A binder for this site on the DUF5615 domain-containing protein from a Vulcanimicrobiota bacterium has a mixed surface to satisfy. Aromatic and aliphatic side chains need covering, while a strand's backbone and scattered polar groups need partners if they are to give up water. The binder is a 125-residue nanobody, numbered sequentially rather than by an antibody scheme. All structures and binding effects here come from computation, not measurement.

Target: MRLLIDENCAQAELLSRLRAAGHDVETVVAAIGSGARDEDVVSYAVAQRRAIVTKDAADFTELLFGRDDHAGLLLIHEGVHEPRMTAADLARAIENLSAIYPSVDAYVVSLNAFVW

Starting nanobody: QVQLVESGGGSVQAGGSLRLSCAASGSTLSRYTVGWFRQAPGKEREGVAALGPNGGSTYYANSVKGRFTVSLDNAKNTVYLQMNSLKPEDTALYYCAAVIYLIPDPLDPSYYDYWGQGTQVTVSA

Backbone model:
Amino acid sequence: MRLLIDENCAQAELLSRLRAAGHDVETVVAAIGSGARDEDVVSYAVAQRRAIVTKDAADFTELLFGRDDHAGLLLIHEGVHEPRMTAADLARAIENLSAIYPSVDAYVVSLNAFVW
Amino acid sequence: QVQLVESGGGSVQAGGSLRLSCAASGSTLSRYTVGWFRQAPGKEREGVAALGPNGGSTYYANSVKGRFTVSLDNAKNTVYLQMNSLKPEDTALYYCAAVIYLIPDPLDPSYYDYWGQGTQVTVSA
Repeated sequence: MRLLIDENCAQAELLSRLRAAGHDVETVVAAIGSGARDEDVVSYAVAQRRAIVTKDAADFTELLFGRDDHAGLLLIHEGVHEPRMTAADLARAIENLSAIYPSVDAYVVSLNAFVW
Repeated sequence: QVQLVESGGGSVQAGGSLRLSCAASGSTLSRYTVGWFRQAPGKEREGVAALGPNGGSTYYANSVKGRFTVSLDNAKNTVYLQMNSLKPEDTALYYCAAVIYLIPDPLDPSYYDYWGQGTQVTVSA
């Protein structure tokens, strides 16, 4: 997959695992800069045809809802009822997602559902 | 937030047909994974048919393949389940459900967030 990893989940182990699996990985920090606005992240991801990986489900879902011009939104949910996913869990979820769905263009995905 | 209302249930003789409707309000169904589920007395709720976002892939339980068809009418914001060649084993309370995400198994009810109240289908021998 072509991925854009948001600042809130760009841990080194995750990036290493995704690249070792053959994914094309950019980070928001490297591509746009630290503290980038969500609107600018969306614009970059749409232009570059990259699926956004983020923990900021509410803001990104609102920005992309009803749009069919984006390359996918991959959400990481955390909370009292949502066990924290490790870097290994996240990498496995993205692998499992890509094995089931050849394309995530214009779709929203909860990565939490793809851990097995 | 989306609200779902099923209709079209009823009684029919074996070999007959029914069309169930799932009318949605509050949001556009084409953006959702939409599933039809059924529950017979004393049994677990099971997936029957599903339709992915944007008129994407369709999914069917093996027991209904070739007999049931799921479809979306965007103008009416309604998903249909056309049920042909009905059998007594199809007797159940039928539910419509929706979720905003792509999910690993569209026939697994545990992935769905929004549910209708159900409509009864009874097929007599």

## Step 1: P53->V

P53, in the binder's CDR2, rests against Y107 on a target strand. Once P53->V is adopted, the binder is predicted to hold the target more tightly, so the substitution stays. Valine touches the same tyrosine; its branched side chain may fit the ring better, or losing proline may relax the loop.

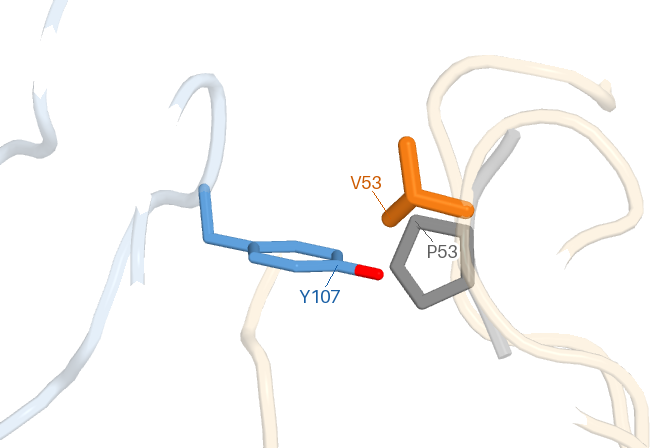
P53->V beside target Y107, with the old side chain gray, the new one orange and the target blue. Dashes in these pictures mark polar contacts in a single prediction; some don't hold up in repeat predictions, and the text doesn't count them.

## Step 2: I100->L

The binder's I100, in CDR3, lies against F65 in a target loop. The predicted verdict on I100->L is a much impaired binder, and isoleucine remains. Leucine finds no steady contact, and binder Y32 also loses F65, although binder Y101 picks up target L75. Moving the branch point probably disturbs the packing around the phenylalanine.

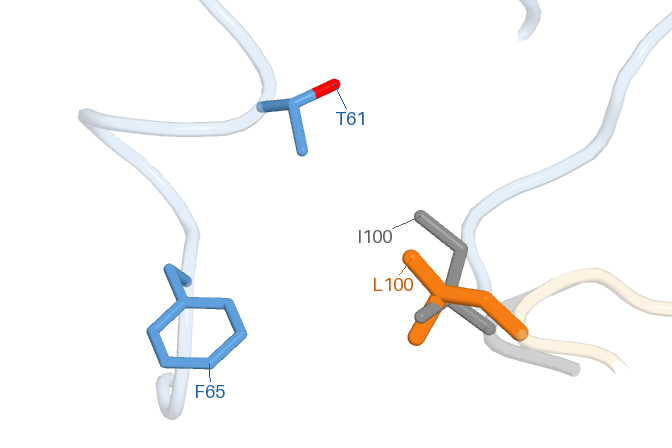
I100->L with target T61 and F65.

## Step 3: R31->K

In CDR1, the binder's R31 lies across target F65 and G66. For R31->K, the predicted strength of binding grows, and lysine joins V53 in the best design so far. The contacts are unchanged and do not explain the gain, though a slimmer group of the same charge may settle more easily against this loop.

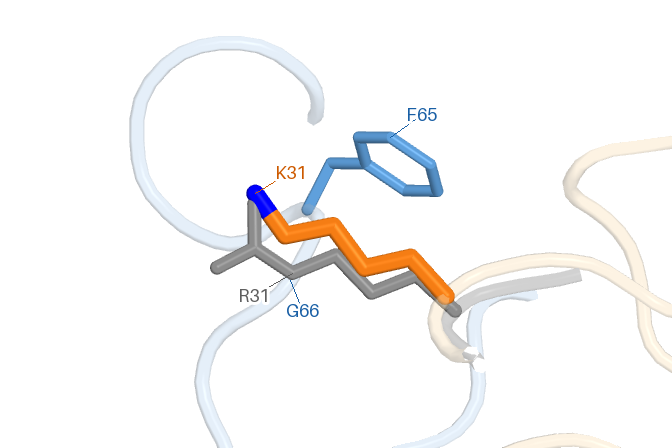
R31->K with target F65 and G66.

## Step 4: I100->L

The binder's I100, touching target F65, is again replaced by leucine, now with K31 present. Predicted binding is far below that of the best design so far, so the substitution is dropped. This time leucine reaches F65, but binder K31 loses it, suggesting that leucine cannot share the ring as isoleucine does.

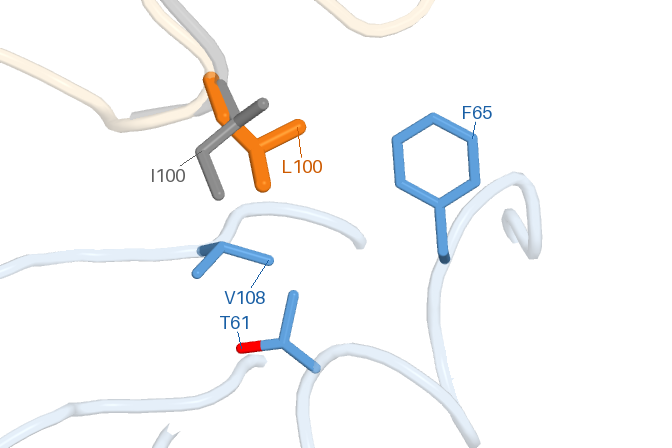
I100->L with target T61, F65 and V108.

## Step 5: Y111->F

The binder's Y111, late in CDR3, leans on A113 in a target helix. The prediction is that Y111->F does essentially nothing to binding, and tyrosine is retained. Phenylalanine makes the same contact, so the hydroxyl seems to contribute little.

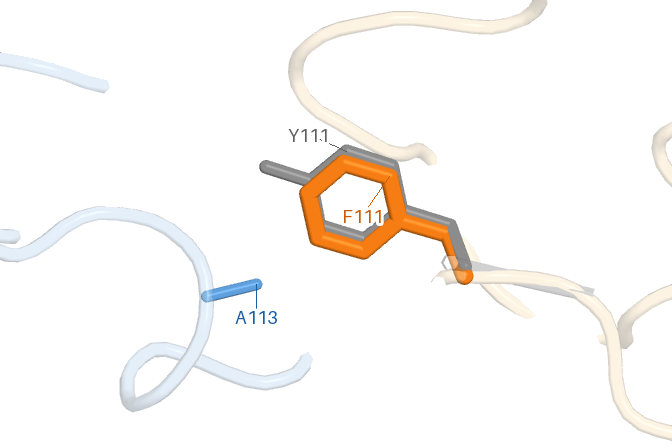
Y111->F beside target A113.

## Step 6: I100->S

Serine now replaces the binder's I100 against target F65. With I100->S, the predicted affinity falls steeply, and the substitution is discarded. Serine only grazes target V108, binder K31 loses F65, and binder Y101 loses both its packing and its hydrogen bond with target H77. A small polar residue apparently leaves its neighbors unsupported.

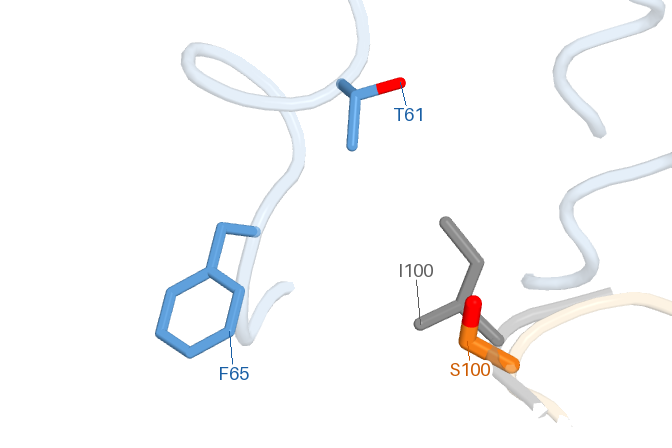
I100->S with target T61 and F65.

## Step 7: Y59->F

The binder's Y59, in CDR2, only brushes the target's Y101. Once Y59->F is made, the modelled binder holds on far more loosely, so tyrosine stays. Phenylalanine has no steady target contact. Losing so faint a touch hardly explains the penalty; the hydroxyl may help organize the binder itself.

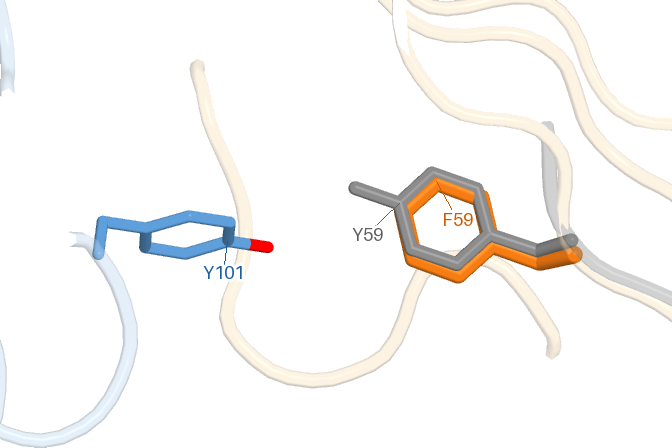
Y59->F beside target Y101.

## Step 8: Y101->N

The binder's own Y101, in CDR3, lies along target strand residues V108, V109 and S110, and both touches and hydrogen-bonds to target H77. For Y101->N, the computed verdict is a severely impaired binder, which is set aside. The complex can no longer be modelled with confidence. Asparagine can hydrogen-bond, but presumably lacks the reach and surface of the ring.

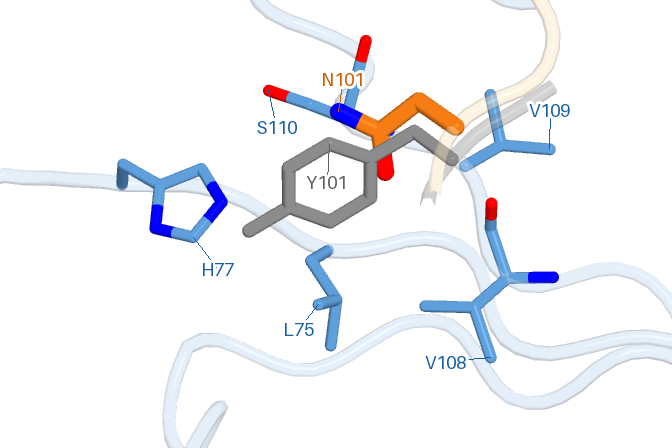
Y101->N with target L75, H77, V108, V109 and S110.

## Step 9: Y101->V

Valine is next in place of binder Y101, which spans target H77 and V108 through S110. The expected strength of binding shrinks drastically, and tyrosine is kept. Again no reliable bound arrangement emerges, suggesting that a short hydrophobic group cannot cover this stretch.

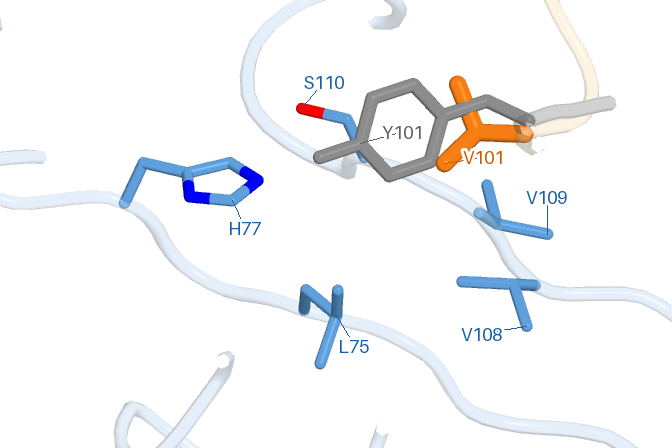
Y101->V with target L75, H77, V108, V109 and S110.

## Step 10: Y101->F

This substitution removes just the hydroxyl from binder Y101, the partner of target H77 and the neighboring strand. Predicted binding is sharply down against the best design so far, which stands. The ring still meets target V108 and V109, but H77 and S110 are lost. The hydroxyl's bond to the histidine therefore looks important for seating the side chain.

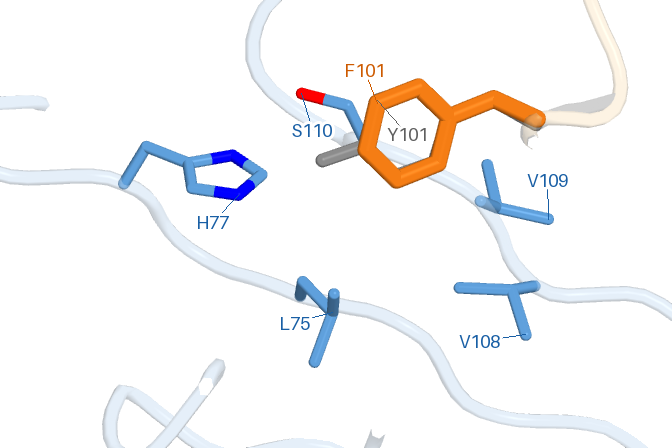
Y101->F with target L75, H77, V108, V109 and S110.

## Step 11: I100->V

I100->V shortens the binder side chain touching target F65 by one carbon. The prediction is greatly reduced binding, so it is not carried forward. Valine still touches F65, and the contacts alone do not explain the loss. Isoleucine's extra carbon may fill space that valine leaves empty.

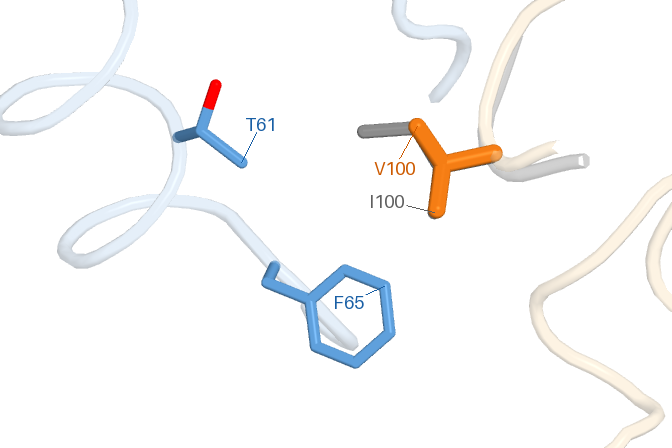
I100->V with target T61 and F65.

## Step 12: I103->N

The binder's I103, in CDR3, hydrogen-bonds through its backbone to target Y101. With I103->N, the predicted affinity stays about where it was, and isoleucine remains. The bond survives, and binder V53 gains a contact with target A106. A residue working through its main chain can plausibly tolerate quite different side chains.

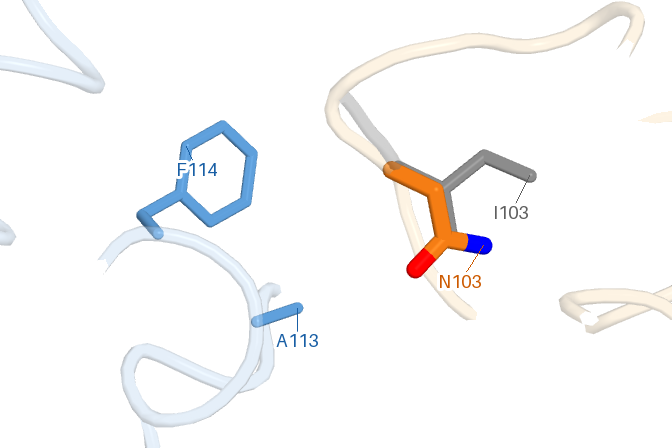
I103->N with target A113 and F114.

## Step 13: Y111->N

Asparagine replaces the binder's Y111 ring, which rests on target A113. Once it is in place, the binder is predicted to bind much more loosely, and the substitution is rejected. Asparagine scarcely reaches the alanine. Since phenylalanine is tolerated, the ring's nonpolar bulk is probably what counts.

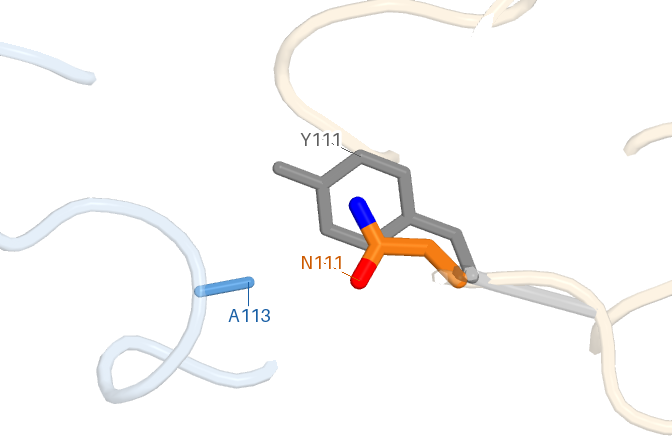
Y111->N beside target A113.

## Step 14: L102->V

The binder's L102, in CDR3, nestles among target Y101, Y107 and V109 and shares a main-chain hydrogen bond with target V108. The predicted verdict on L102->V is a far poorer binder, so leucine stays. Valine preserves the bond and both tyrosine contacts but loses V109, apparently being too short to fill this hydrophobic hollow.

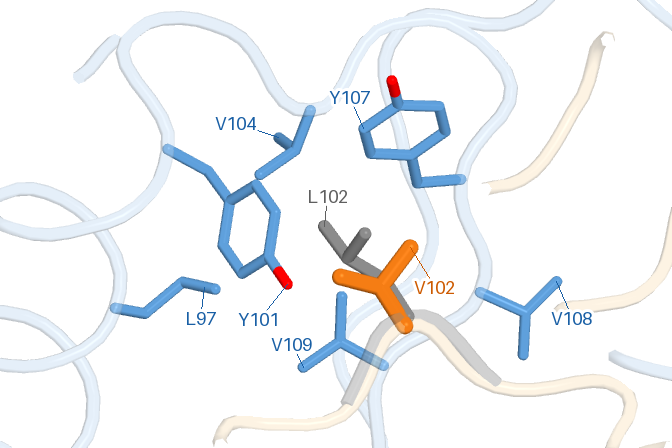
L102->V with target L97, Y101, V104, Y107, V108 and V109.

## Step 15: Y101->W

Tryptophan replaces binder Y101 against target H77 and V108 through S110. The computed strength of binding drops heavily, and tyrosine is again kept. The model cannot place this variant convincingly. The larger ring system probably fits poorly and cannot put a polar group where the hydroxyl sits.

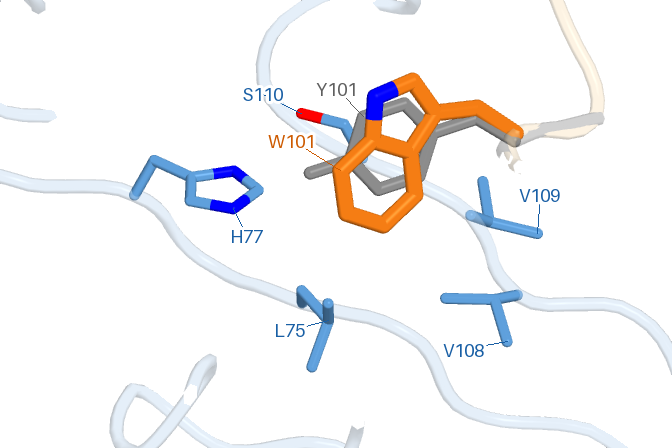
Y101->W with target L75, H77, V108, V109 and S110.

## Step 16: V99->T

The binder's V99, in CDR3, has no steady contact with the target. With V99->T, predicted binding is up on the best design so far, and threonine is carried forward with K31 and V53. It makes no steady contact either, but binder K31 gains a hydrogen bond to the backbone of target G66 and a salt bridge with target D68. The effect looks indirect, perhaps a small adjustment of the binder's loops.

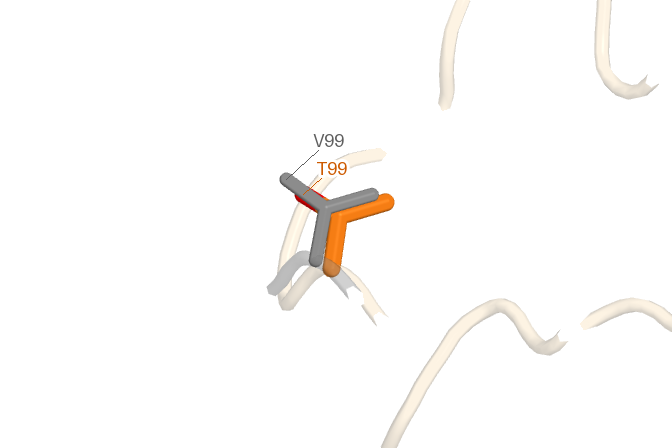
V99->T, with no target residue close enough to be drawn.

## Step 17: I100->V

With T99 next door, valine again replaces the binder's I100 against target F65. The prediction is reduced binding, though less severely than before, and isoleucine stays. Valine keeps F65, but target D68 loses its salt bridge with binder K31 and its hydrogen bond with binder N54. Isoleucine may help hold this target loop in register with the binder.

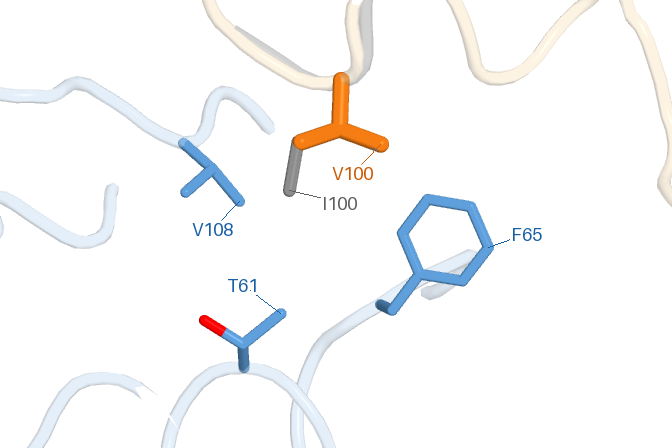
I100->V with target T61, F65 and V108.

## Step 18: Y111->F

The binder's Y111, still on target A113, becomes phenylalanine in the T99 background. The predicted affinity is about the same, and tyrosine is retained. The ring keeps A113, while the salt bridge between binder K31 and target D68 disappears, which suggests that this bridge alone is not decisive.

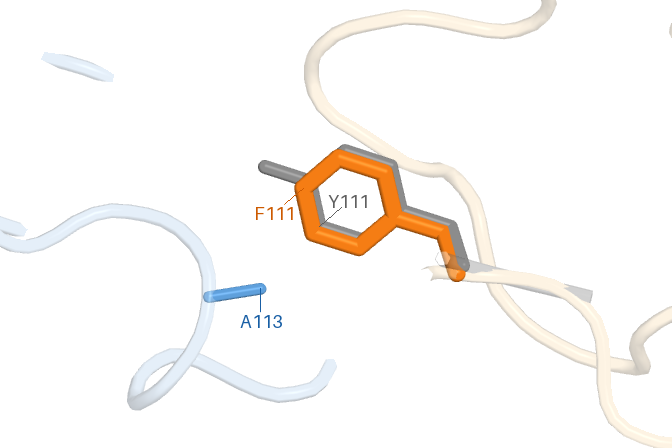
Y111->F beside target A113.

## What this target wants

The best design overall carries R31->K, P53->V and V99->T. It is predicted to bind far better than the starting nanobody, with a confidently modelled interface.

Final nanobody: QVQLVESGGGSVQAGGSLRLSCAASGSTLSKYTVGWFRQAPGKEREGVAALGVNGGSTYYANSVKGRFTVSLDNAKNTVYLQMNSLKPEDTALYYCAATIYLIPDPLDPSYYDYWGQGTQVTVSA

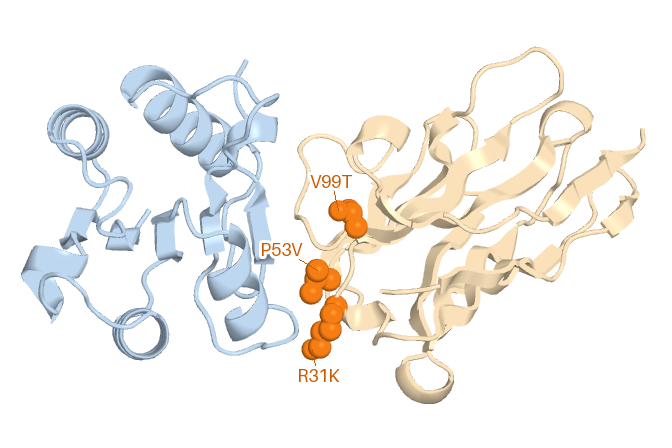
The final complex, with the target pale blue, the binder pale orange and the side chains that differ from the start as orange spheres.

The predictions favor a precisely fitted CDR3. The binder needs isoleucine at 100 against target F65, tyrosine at 101 to cover the target strand and hydrogen-bond to H77, and leucine at 102 to reach target V109 while its backbone pairs with V108. Binder position 111 wants an aromatic ring over target A113, with or without a hydroxyl, whereas 103 bonds through its backbone and accepts asparagine. Binder P104 meets target A113, F114 and W116 but is untested, as are binder Y32 on F65 and N54 on D68.

The predicted gains lie around that core: binder lysine 31 along the target loop from F65 to D68, valine 53 against target Y107, and threonine 99 acting from behind the interface. The models argue against shortening or rebranching binder residues 100 and 102, replacing the tyrosine at 101 even with another aromatic, putting a small polar residue at 111, or removing the hydroxyl of binder Y59, however peripheral it looks.